Scientist: The target is an archaeal winged helix-turn-helix transcriptional regulator: MGDDGGVGIDVLRVSQLLTDEYSIKILVATVRQPKSAQDIANKFGIPIAATYRRIKDLEAAGLIVCQERRLSQQGKRVSYYLSMLKNAYVFFEDGSLRVKFQLKTGGADRFGDDWHEVQLDPSKGDDKDREDK

The starting antibody Fv, numbered sequentially along each chain, is: VH: EVQLVQSGAEVKKPGESLKISCKGSGYIIIIIFDGWVRQMPGKGLEWMGDIYLFVSETYYSEKFKVQVTISADKSISTAYLQWSSLKASDTAMYYCARSHYSTNNLLAYWGQGTLVTVSS VL: DIVMTQTPLSLSVTPGQPASISCRSSQSLQGSFGEILLHWYLQKPGQSPQLLIYEASNRAEGVPDRFSGSGSGTDFTLKISRVEAEDVGVYYCMQSLGDTSTFGQGTKVEIK

Backbone model:
Amino acid sequence: MGDDGGVGIDVLRVSQLLTDEYSIKILVATVRQPKSAQDIANKFGIPIAATYRRIKDLEAAGLIVCQERRLSQQGKRVSYYLSMLKNAYVFFEDGSLRVKFQLKTGGADRFGDDWHEVQLDPSKGDDKDREDK
Amino acid sequence: EVQLVQSGAEVKKPGESLKISCKGSGYIIIIIFDGWVRQMPGKGLEWMGDIYLFVSETYYSEKFKVQVTISADKSISTAYLQWSSLKASDTAMYYCARSHYSTNNLLAYWGQGTLVTVSS
Amino acid sequence: DIVMTQTPLSLSVTPGQPASISCRSSQSLQGSFGEILLHWYLQKPGQSPQLLIYEASNRAEGVPDRFSGSGSGTDFTLKISRVEAEDVGVYYCMQSLGDTSTFGQGTKVEIK
């Protein structure tokens, strides 16, 4: 997934994640301070397996980052995640679903401070609703 | 553009319950939250807590988390502040404010305030 | 909660003169990406609060350029280069770092 095209690092994928309930909850849980997957799962009642899966997808899309790893009381390394999302919203305009988002800036941030927008067309891609989760 | 309209002033007696509202306008915003701020007569602003409307997740000031309940109805873009049993010390102006999910709080819209008076 | 301390709590200014308000936090307000989670609000008499400065130094839309903010870490300053009658009111700093927010005590600005 590491592409150098940058801007379009899968803006459609980002928009799809921003309409997924678990992904949104994970982003909200980590917007203000870093949290572990267990912390997130406990806070929102999300199954831990689903939480890890969404974090992987969110990381791949650049929406969340592992900011640090801490040692637990049991001596295990635990990753703590922070949302890269500065602003995001979904709206209908001219009969189309549109997603507009802005990522936080940080040294290697590929999105920068600019707003990104994508128009989703629900009538396209009809034959790929096989993903259950 | 976001406008926040709060419910009207309330005059209540100690022990009564109360739920006040803050209704926003505009489009669906995934990661927006509304905050509640108390201002006692002649005093400064106190952050009480906020709620992310889309996911109904709340954060409370330690001072207020046992005293009030913050809730929302995202289908009508409305947040609520609720007391189960009012005290005279709850007499104050209550503001709601809306800002972005981001901690940098780029946009802050304030309601007109709801005056709550609790007296015997 | 992060404690926010404003000084002075009251300020009386001759019209046309500068004013300066200090805000100090109990811990650094610098976020993970270098942003500064400190904001300034003005509450004019009888009005709701309004945003003046966000992220320490950025003026909100419509705010006159006589208002400026500065600072980093735990020390922040709001300056008004030439105070006008319409600037009277109570000024608050607010932090938005972490899961809770905190206002300072407020600084009342009056005209002499």
């Amino acid at each position: 997934m590491g592409d150098d095209g940058g801007v379009g690092i899968d803006v459609l994928r980002v928009s799809q994640l921003l309409t997924d309930e678990y992904s949104i909850k994970i982003l909200v849980a980590t917007v203000r301070q870093p949290k572990s997957a267990q912390d997130i799962a406990n806070k929102f009642g999300i199954p831990i397996a689903a939480t890890y899966r969404r974090i992987k997808d969110l990381e791949a899309a650049g929406l969340i980052v592992c900011q640090e790893r801490r040692l637990s009381q049991q001596g295990k390394r635990v990753s703590y995640y922070l949302s890269m999302l500065k602003n995001a919203y979904v709206f209908f305009e001219d009969g189309s679903l549109r997603v507009k988002f802005q990522l936080k800036t940080g040294g290697a941030d590929r999105f920068g401070d600019d707003w990104h927008e994508v128009q989703l067309d629900p009538s396209k891609g009809d034959d790929k609703d096989r993903e259950d989760k | 553009e976001v406008q926040l309209v709060q419910s009207g002033a309330e005059v209540k007696k100690p022990g009564e319950s109360l739920k006040i509202s803050c209704k926003g306008s505009g489009y669906i915003i995934i990661i927006i939250f509304d905050g509640w701020v108390r201002q006692m007569p002649g005093k400064g602003l106190e952050w009480m807590g906020d709620i992310y409307l889309f996911v109904s997740e709340t954060y409370y000031s330690e001072k207020f988390k046992v005293q009030v309940t913050i809730s929302a109805d995202k289908s009508i873009s409305t947040a609520y502040l609720q007391w189960s049993s009012l005290k005279a010390s709850d007499t104050a102006m209550y503001y709601c404010a809306r800002s972005h999910y981001s901690t940098n709080n780029l946009l802050a819209y304030w309601g007109q305030g709801t005056l709550v008076t609790v007296s015997s | 909660d992060i404690v926010m301390t404003q000084t002075p709590l009251s300020l009386s200014v001759t019209p046309g003169q500068p004013a300066s308000i200090s805000c100090r936090s109990s811990q650094s307000l610098q976020g993970s990406f270098g942003e500064i989670l400190l904001h300034w609000y003005l509450q004019k008499p009888g009005q709701s609060p309004q945003l003046l400065i966000y992220e320490a130094s950025n003026r909100a839309e419509g705010v006159p350029d006589r208002f400026s903010g500065s600072g980093s870490g735990t020390d922040f300053t709001l300056k008004i280069s030439r105070v006008e009658a319409e600037d009277v009111g109570v000024y608050y700093c607010m932090q938005s770092l972490g899961d809770t927010s905190t206002f300072g005590q407020g600084t009342k600005v009056e005209i002499k």

Colleague: Every structure and binding outcome here is computed rather than measured.

Scientist: Heavy-chain Tyr27 touches target Tyr89, and heavy-chain Asn104 touches target Lys86. Do you think Y27W with N104R pushes affinity up or down?

Colleague: Down, by prediction. Trp27 adds target Phe91, while Arg104 leaves Lys86 and hydrogen-bonds to the target backbone at Val31 and Arg32. These contacts don't explain the decline.

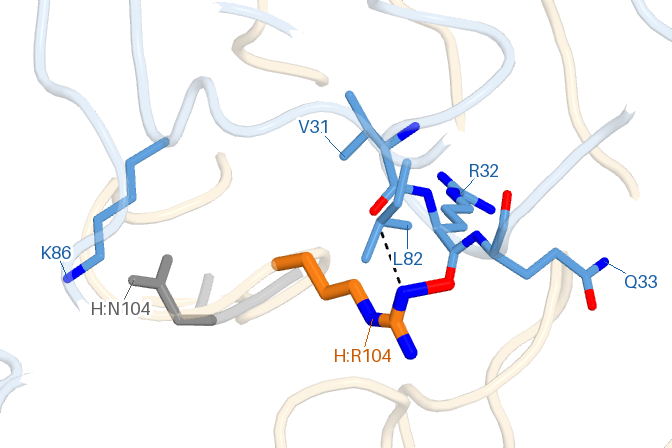
Heavy-chain N104R near target Val31, Arg32 and Lys86, with the old side chain gray, the new orange and target residues blue. Only one of the repeated predictions is pictured each time, with dashes for its possible hydrogen bonds; the text counts only contacts that most of the models share.

Scientist: Heavy-chain Ile28 shares a backbone hydrogen bond with target Val90. Does I28Y weaken binding?

Colleague: No, predicted binding is about the same. Tyr28 keeps that bond, which probably depends little on the side chain.

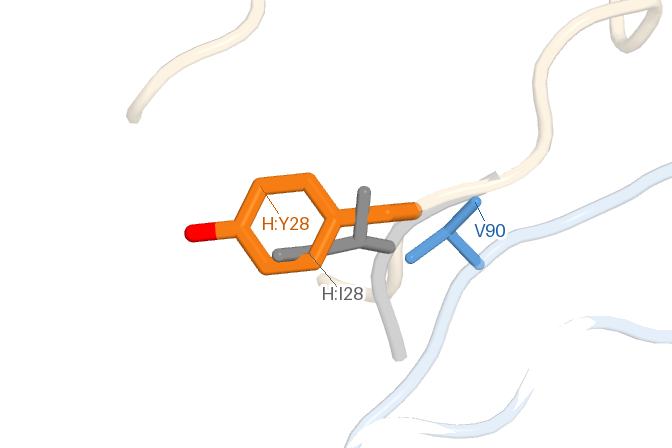
Heavy-chain I28Y beside target Val90.

Scientist: Heavy-chain Ser102 grazes target Lys86 and Asn87. How does S102W change affinity?

Colleague: It is expected to lower it. Trp102's backbone hydrogen-bonds to target Asn87, and light-chain Gly98's to target Arg32. However, heavy-chain Tyr52 stops resting against Arg32, and light-chain Asp99 loses its bond to target Gln33. The bulky ring may shift the binder.

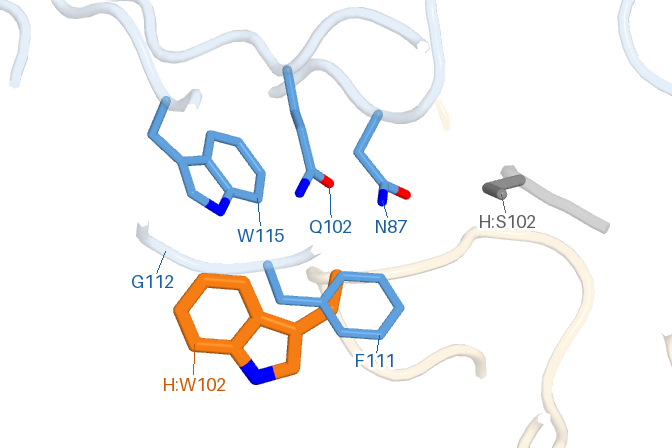
Heavy-chain S102W near target Asn87, Phe111 and Trp115, with the old binder laid onto the new pose.

Scientist: Heavy-chain Asn104 lies against target Lys86. True or false: N104D strengthens binding.

Colleague: False; modelled binding is essentially unchanged. Despite their opposite charges, Asp104 only brushes the lysine.

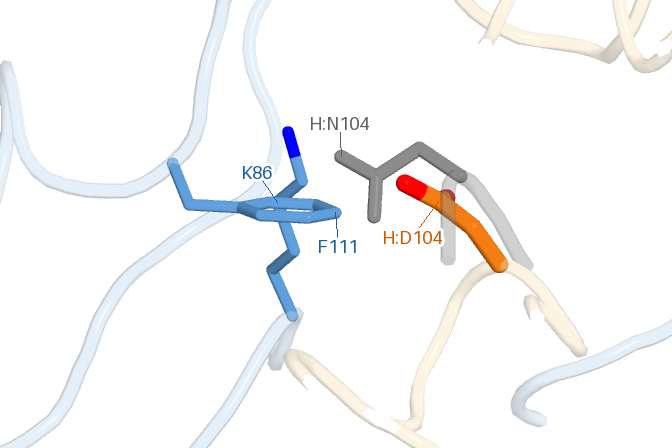
Heavy-chain N104D near target Lys86 and Phe111.

Scientist: Heavy-chain Tyr52 contacts target Val28 and Arg32, hydrogen-bonding to the latter. Is Y52W a poorer binder than the baseline?

Colleague: Yes, it is predicted to be poorer. Its placement is too uncertain to describe contacts, though tryptophan's extra bulk and missing hydroxyl could both matter.

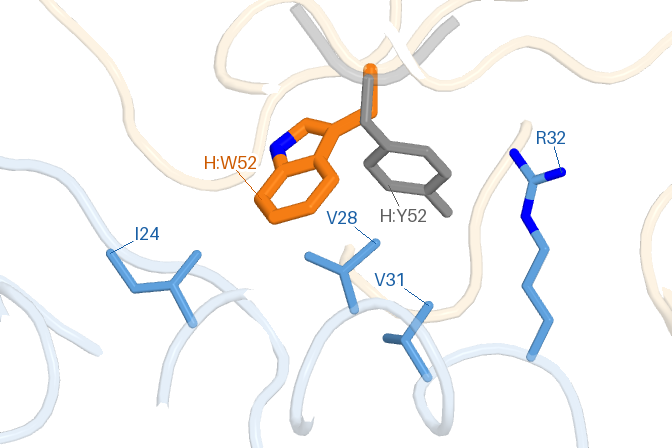
Heavy-chain Y52W near target Val28 and Arg32.

Scientist: Heavy-chain Ile28 bonds to target Val90's backbone, and heavy-chain Ile31 meets target Leu85 and Asn87. How do you rate I28F with I31R?

Colleague: Very harmful, the predictions say, with no reliable bound arrangement. Since position 28 tolerates tyrosine, I suspect the charged Arg31 beside a hydrophobic patch, but neither substitution is isolated.

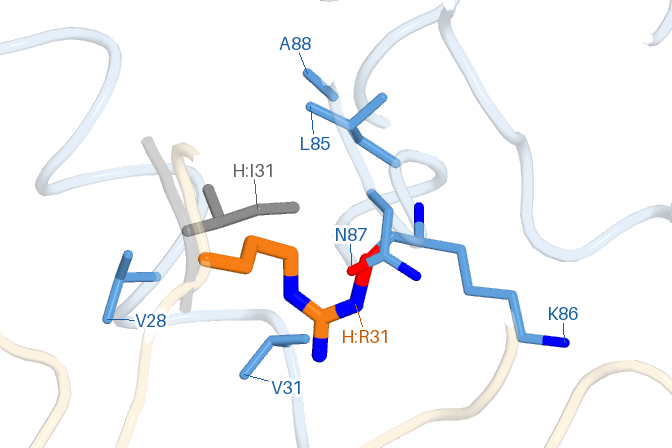
Heavy-chain I31R near target Val28, Leu85 and Asn87.

Scientist: Heavy-chain Ile31 still meets target Leu85 and Asn87, and heavy-chain Ser102 skims target Lys86 and Asn87. Does I31L with S102D push affinity up or down?

Colleague: Up, as computed, and this becomes the baseline. Leu31 spans target Val28 and Leu85, while Asp102 forms a salt bridge with target Lys86 despite the nearby negative charge of target Asp113. Heavy-chain Asp50 also settles against target Arg32, and heavy-chain Tyr59 hydrogen-bonds to target Val28's backbone. Hydrophobic fit, charge pairing or both could be responsible.

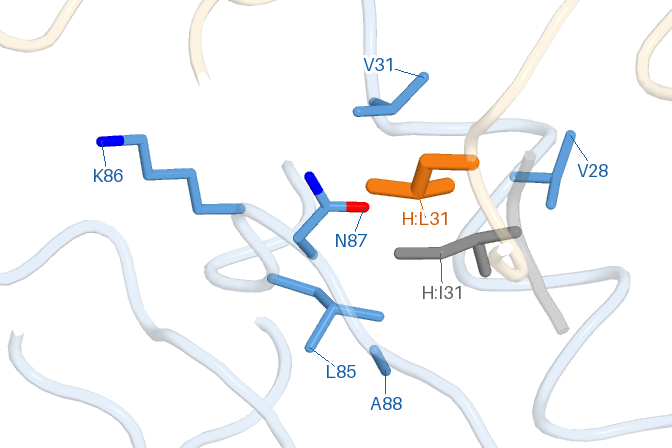
Heavy-chain I31L near target Val28, Val31 and Leu85.

Scientist: Heavy-chain Tyr101's backbone bonds to target Asn87, and light-chain Gly98 hardly reaches target Arg32 and Gln33. Does Y101L with G98S weaken binding?

Colleague: No, predicted binding holds level, so the baseline stays. Leu101 keeps the bond and adds target Tyr89. Backbone bonds also form from Ser98 to target Arg32 and from heavy-chain Ile28 to target Val90. Heavy-chain Asp50 and Tyr52 lose packing against Arg32, perhaps cancelling those gains.

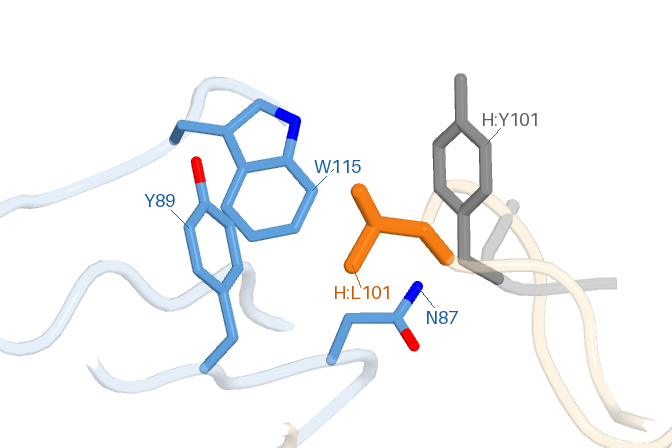
Heavy-chain Y101L near target Asn87 and Tyr89.

Scientist: Heavy-chain Val55 covers target Ile24, Lys25 and Val28. Heavy-chain Tyr59 touches target Arg32 and Lys43 and bonds to the backbone of target Val28 and Ala29. How does V55A with Y59L change affinity?

Colleague: It lowers predicted affinity sharply. Ala55 retains only Lys25, and Leu59 scarcely reaches Lys43. Packing also disappears between heavy-chain Ile30 and target Ile24, and between heavy-chain Asp50 and Tyr52 and target Arg32. The smaller side chains probably loosen the hold on the target helix, though their effects can't be separated.

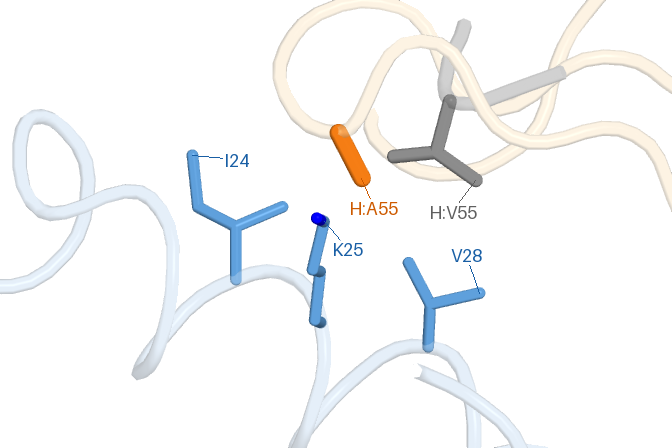
Heavy-chain V55A near target Ile24, Lys25 and Val28.

Scientist: Heavy-chain Glu57 forms a salt bridge with target Lys25 and touches target Phe44. True or false: E57L strengthens binding.

Colleague: True, modelled binding improves, and Leu57 joins the baseline. It nestles against target Val28, Ala29 and Phe44. Covering this nonpolar patch apparently outweighs losing both the salt bridge and heavy-chain Tyr59's bond to Val28.

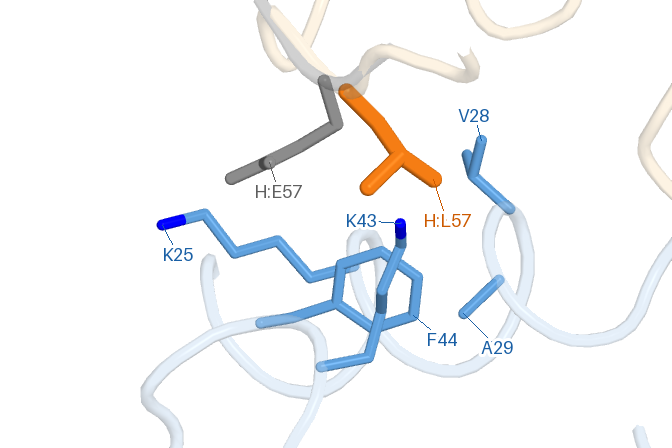
Heavy-chain E57L near target Lys25, Val28, Ala29 and Phe44.

Scientist: Heavy-chain Tyr101 leans on target Asn87 and bonds to it through its backbone. Is Y101F a poorer binder than the baseline?

Colleague: No, it is predicted to be equivalent, and isn't kept. Phe101 loses the packing but preserves the bond, suggesting the hydroxyl is dispensable.

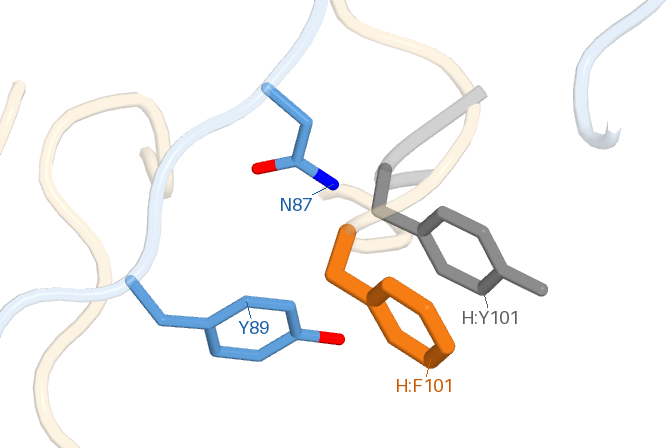
Heavy-chain Y101F near target Asn87 and Tyr89.

Scientist: Light-chain Phe33 sits against target Leu82, Met84 and Lys104. Rate F33Q for binding.

Colleague: Neutral in the predictions, so Phe33 stays. Gln33 holds only Leu82, implying that the ring's other contacts add little overall.

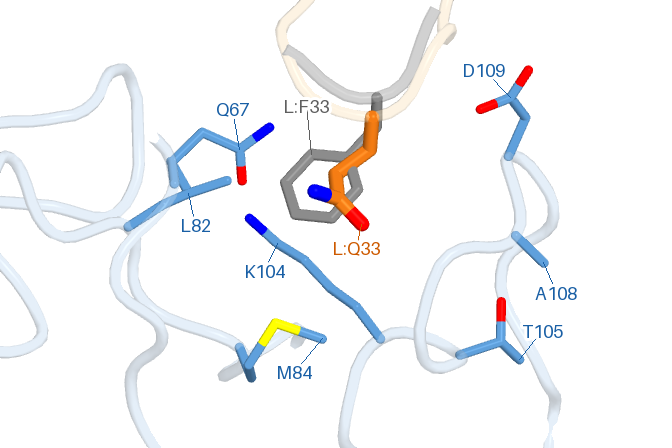
Light-chain F33Q near target Leu82, Met84 and Lys104.

Scientist: Heavy-chain Ile29 touches target Tyr89. In your opinion, does I29G push affinity up or down?

Colleague: Predicted affinity goes up, making this the baseline. Gly29 merely grazes target Ala88 and Tyr89, while light-chain Ser32 gains a hydrogen bond to target Gln67. The local contacts don't explain this round, though glycine's flexibility may help the loop settle beside the target strand.

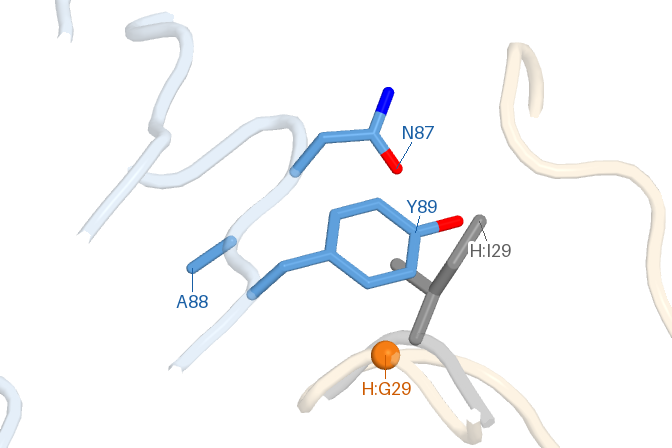
Heavy-chain I29G near target Ala88 and Tyr89.

Scientist: Heavy-chain Tyr27 now touches target Phe91. Heavy-chain Ile30 contacts target Ile24 and Ala88, sharing a backbone hydrogen bond with the latter. Does Y27W with I30P weaken binding?

Colleague: Yes, computed binding is weaker. Trp27 adds target Tyr89, and Pro30 keeps the packing but loses the bond. Heavy-chain Leu31 also loses target Val31, and light-chain Asp99 its bond to target Gln33. Proline's missing amide hydrogen is a plausible cause, but Y27W appears in an earlier unfavorable pair too.

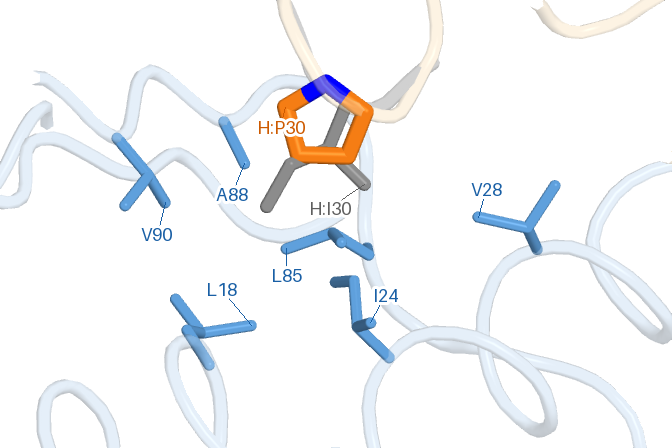
Heavy-chain I30P near target Ile24 and Ala88.

Scientist: Light-chain Ser32 hydrogen-bonds to target Gln67. How does S32L change affinity?

Colleague: It is expected to stay about the same, so serine remains. Leu32 trades the bond for contact with target Pro34, Gln67 and Leu82, seemingly an even exchange.

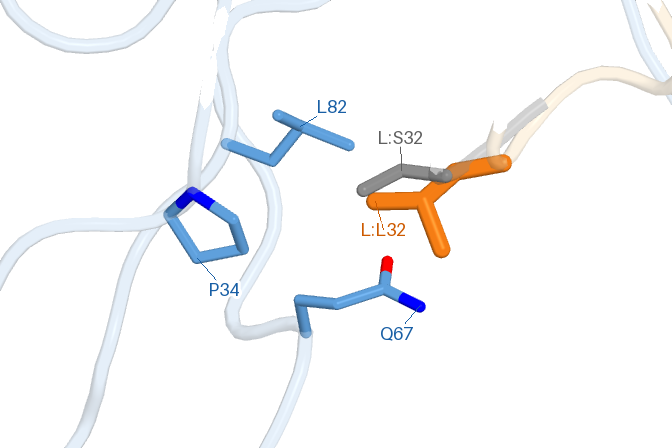
Light-chain S32L near target Pro34, Gln67 and Leu82.

Scientist: Which design ranks best overall?

Colleague: The one carrying heavy-chain I29G, I31L, E57L and S102D, predicted to bind far better than the start, with a confidently modelled interface: VH: EVQLVQSGAEVKKPGESLKISCKGSGYIGILIFDGWVRQMPGKGLEWMGDIYLFVSLTYYSEKFKVQVTISADKSISTAYLQWSSLKASDTAMYYCARSHYDTNNLLAYWGQGTLVTVSS VL: DIVMTQTPLSLSVTPGQPASISCRSSQSLQGSFGEILLHWYLQKPGQSPQLLIYEASNRAEGVPDRFSGSGSGTDFTLKISRVEAEDVGVYYCMQSLGDTSTFGQGTKVEIK

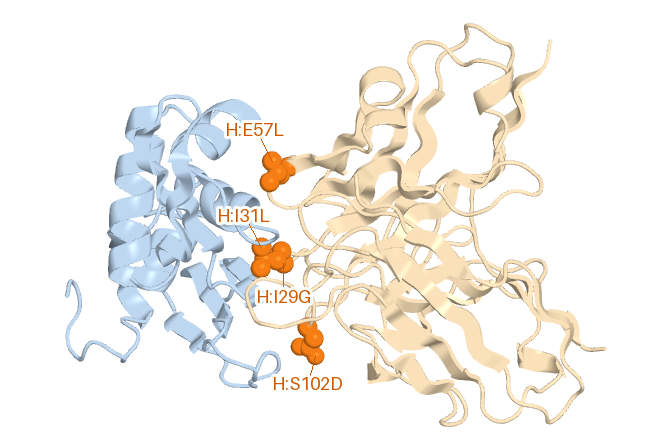
The final complex, with the target pale blue, the binder pale orange and side chains that differ from the start as orange spheres.

Scientist: What does this target want from a binder?

Colleague: The predictions favor hydrophobic side chains at heavy-chain 30, 31, 54, 55 and 57, covering target Ile24, Val28, Ala29, Phe44 and Leu85. Heavy-chain Asp50, Tyr52 and Tyr59 and light-chain Asp99 surround target Arg32 and Lys35 with acidic groups and aromatic rings. Glycine is favored at heavy-chain 29, as is the pairing of heavy-chain Leu31 and Asp102. Heavy-chain 28 and 101 and light-chain 32 and 33 appear more forgiving.

In the heavy chain, the predictions argue against tryptophan at 52 or 102 and against Y27W paired with N104R or I30P. They most strongly disfavor I28F with I31R, which brings charge to the hydrophobic patch, and shrinking positions 55 and 59 together.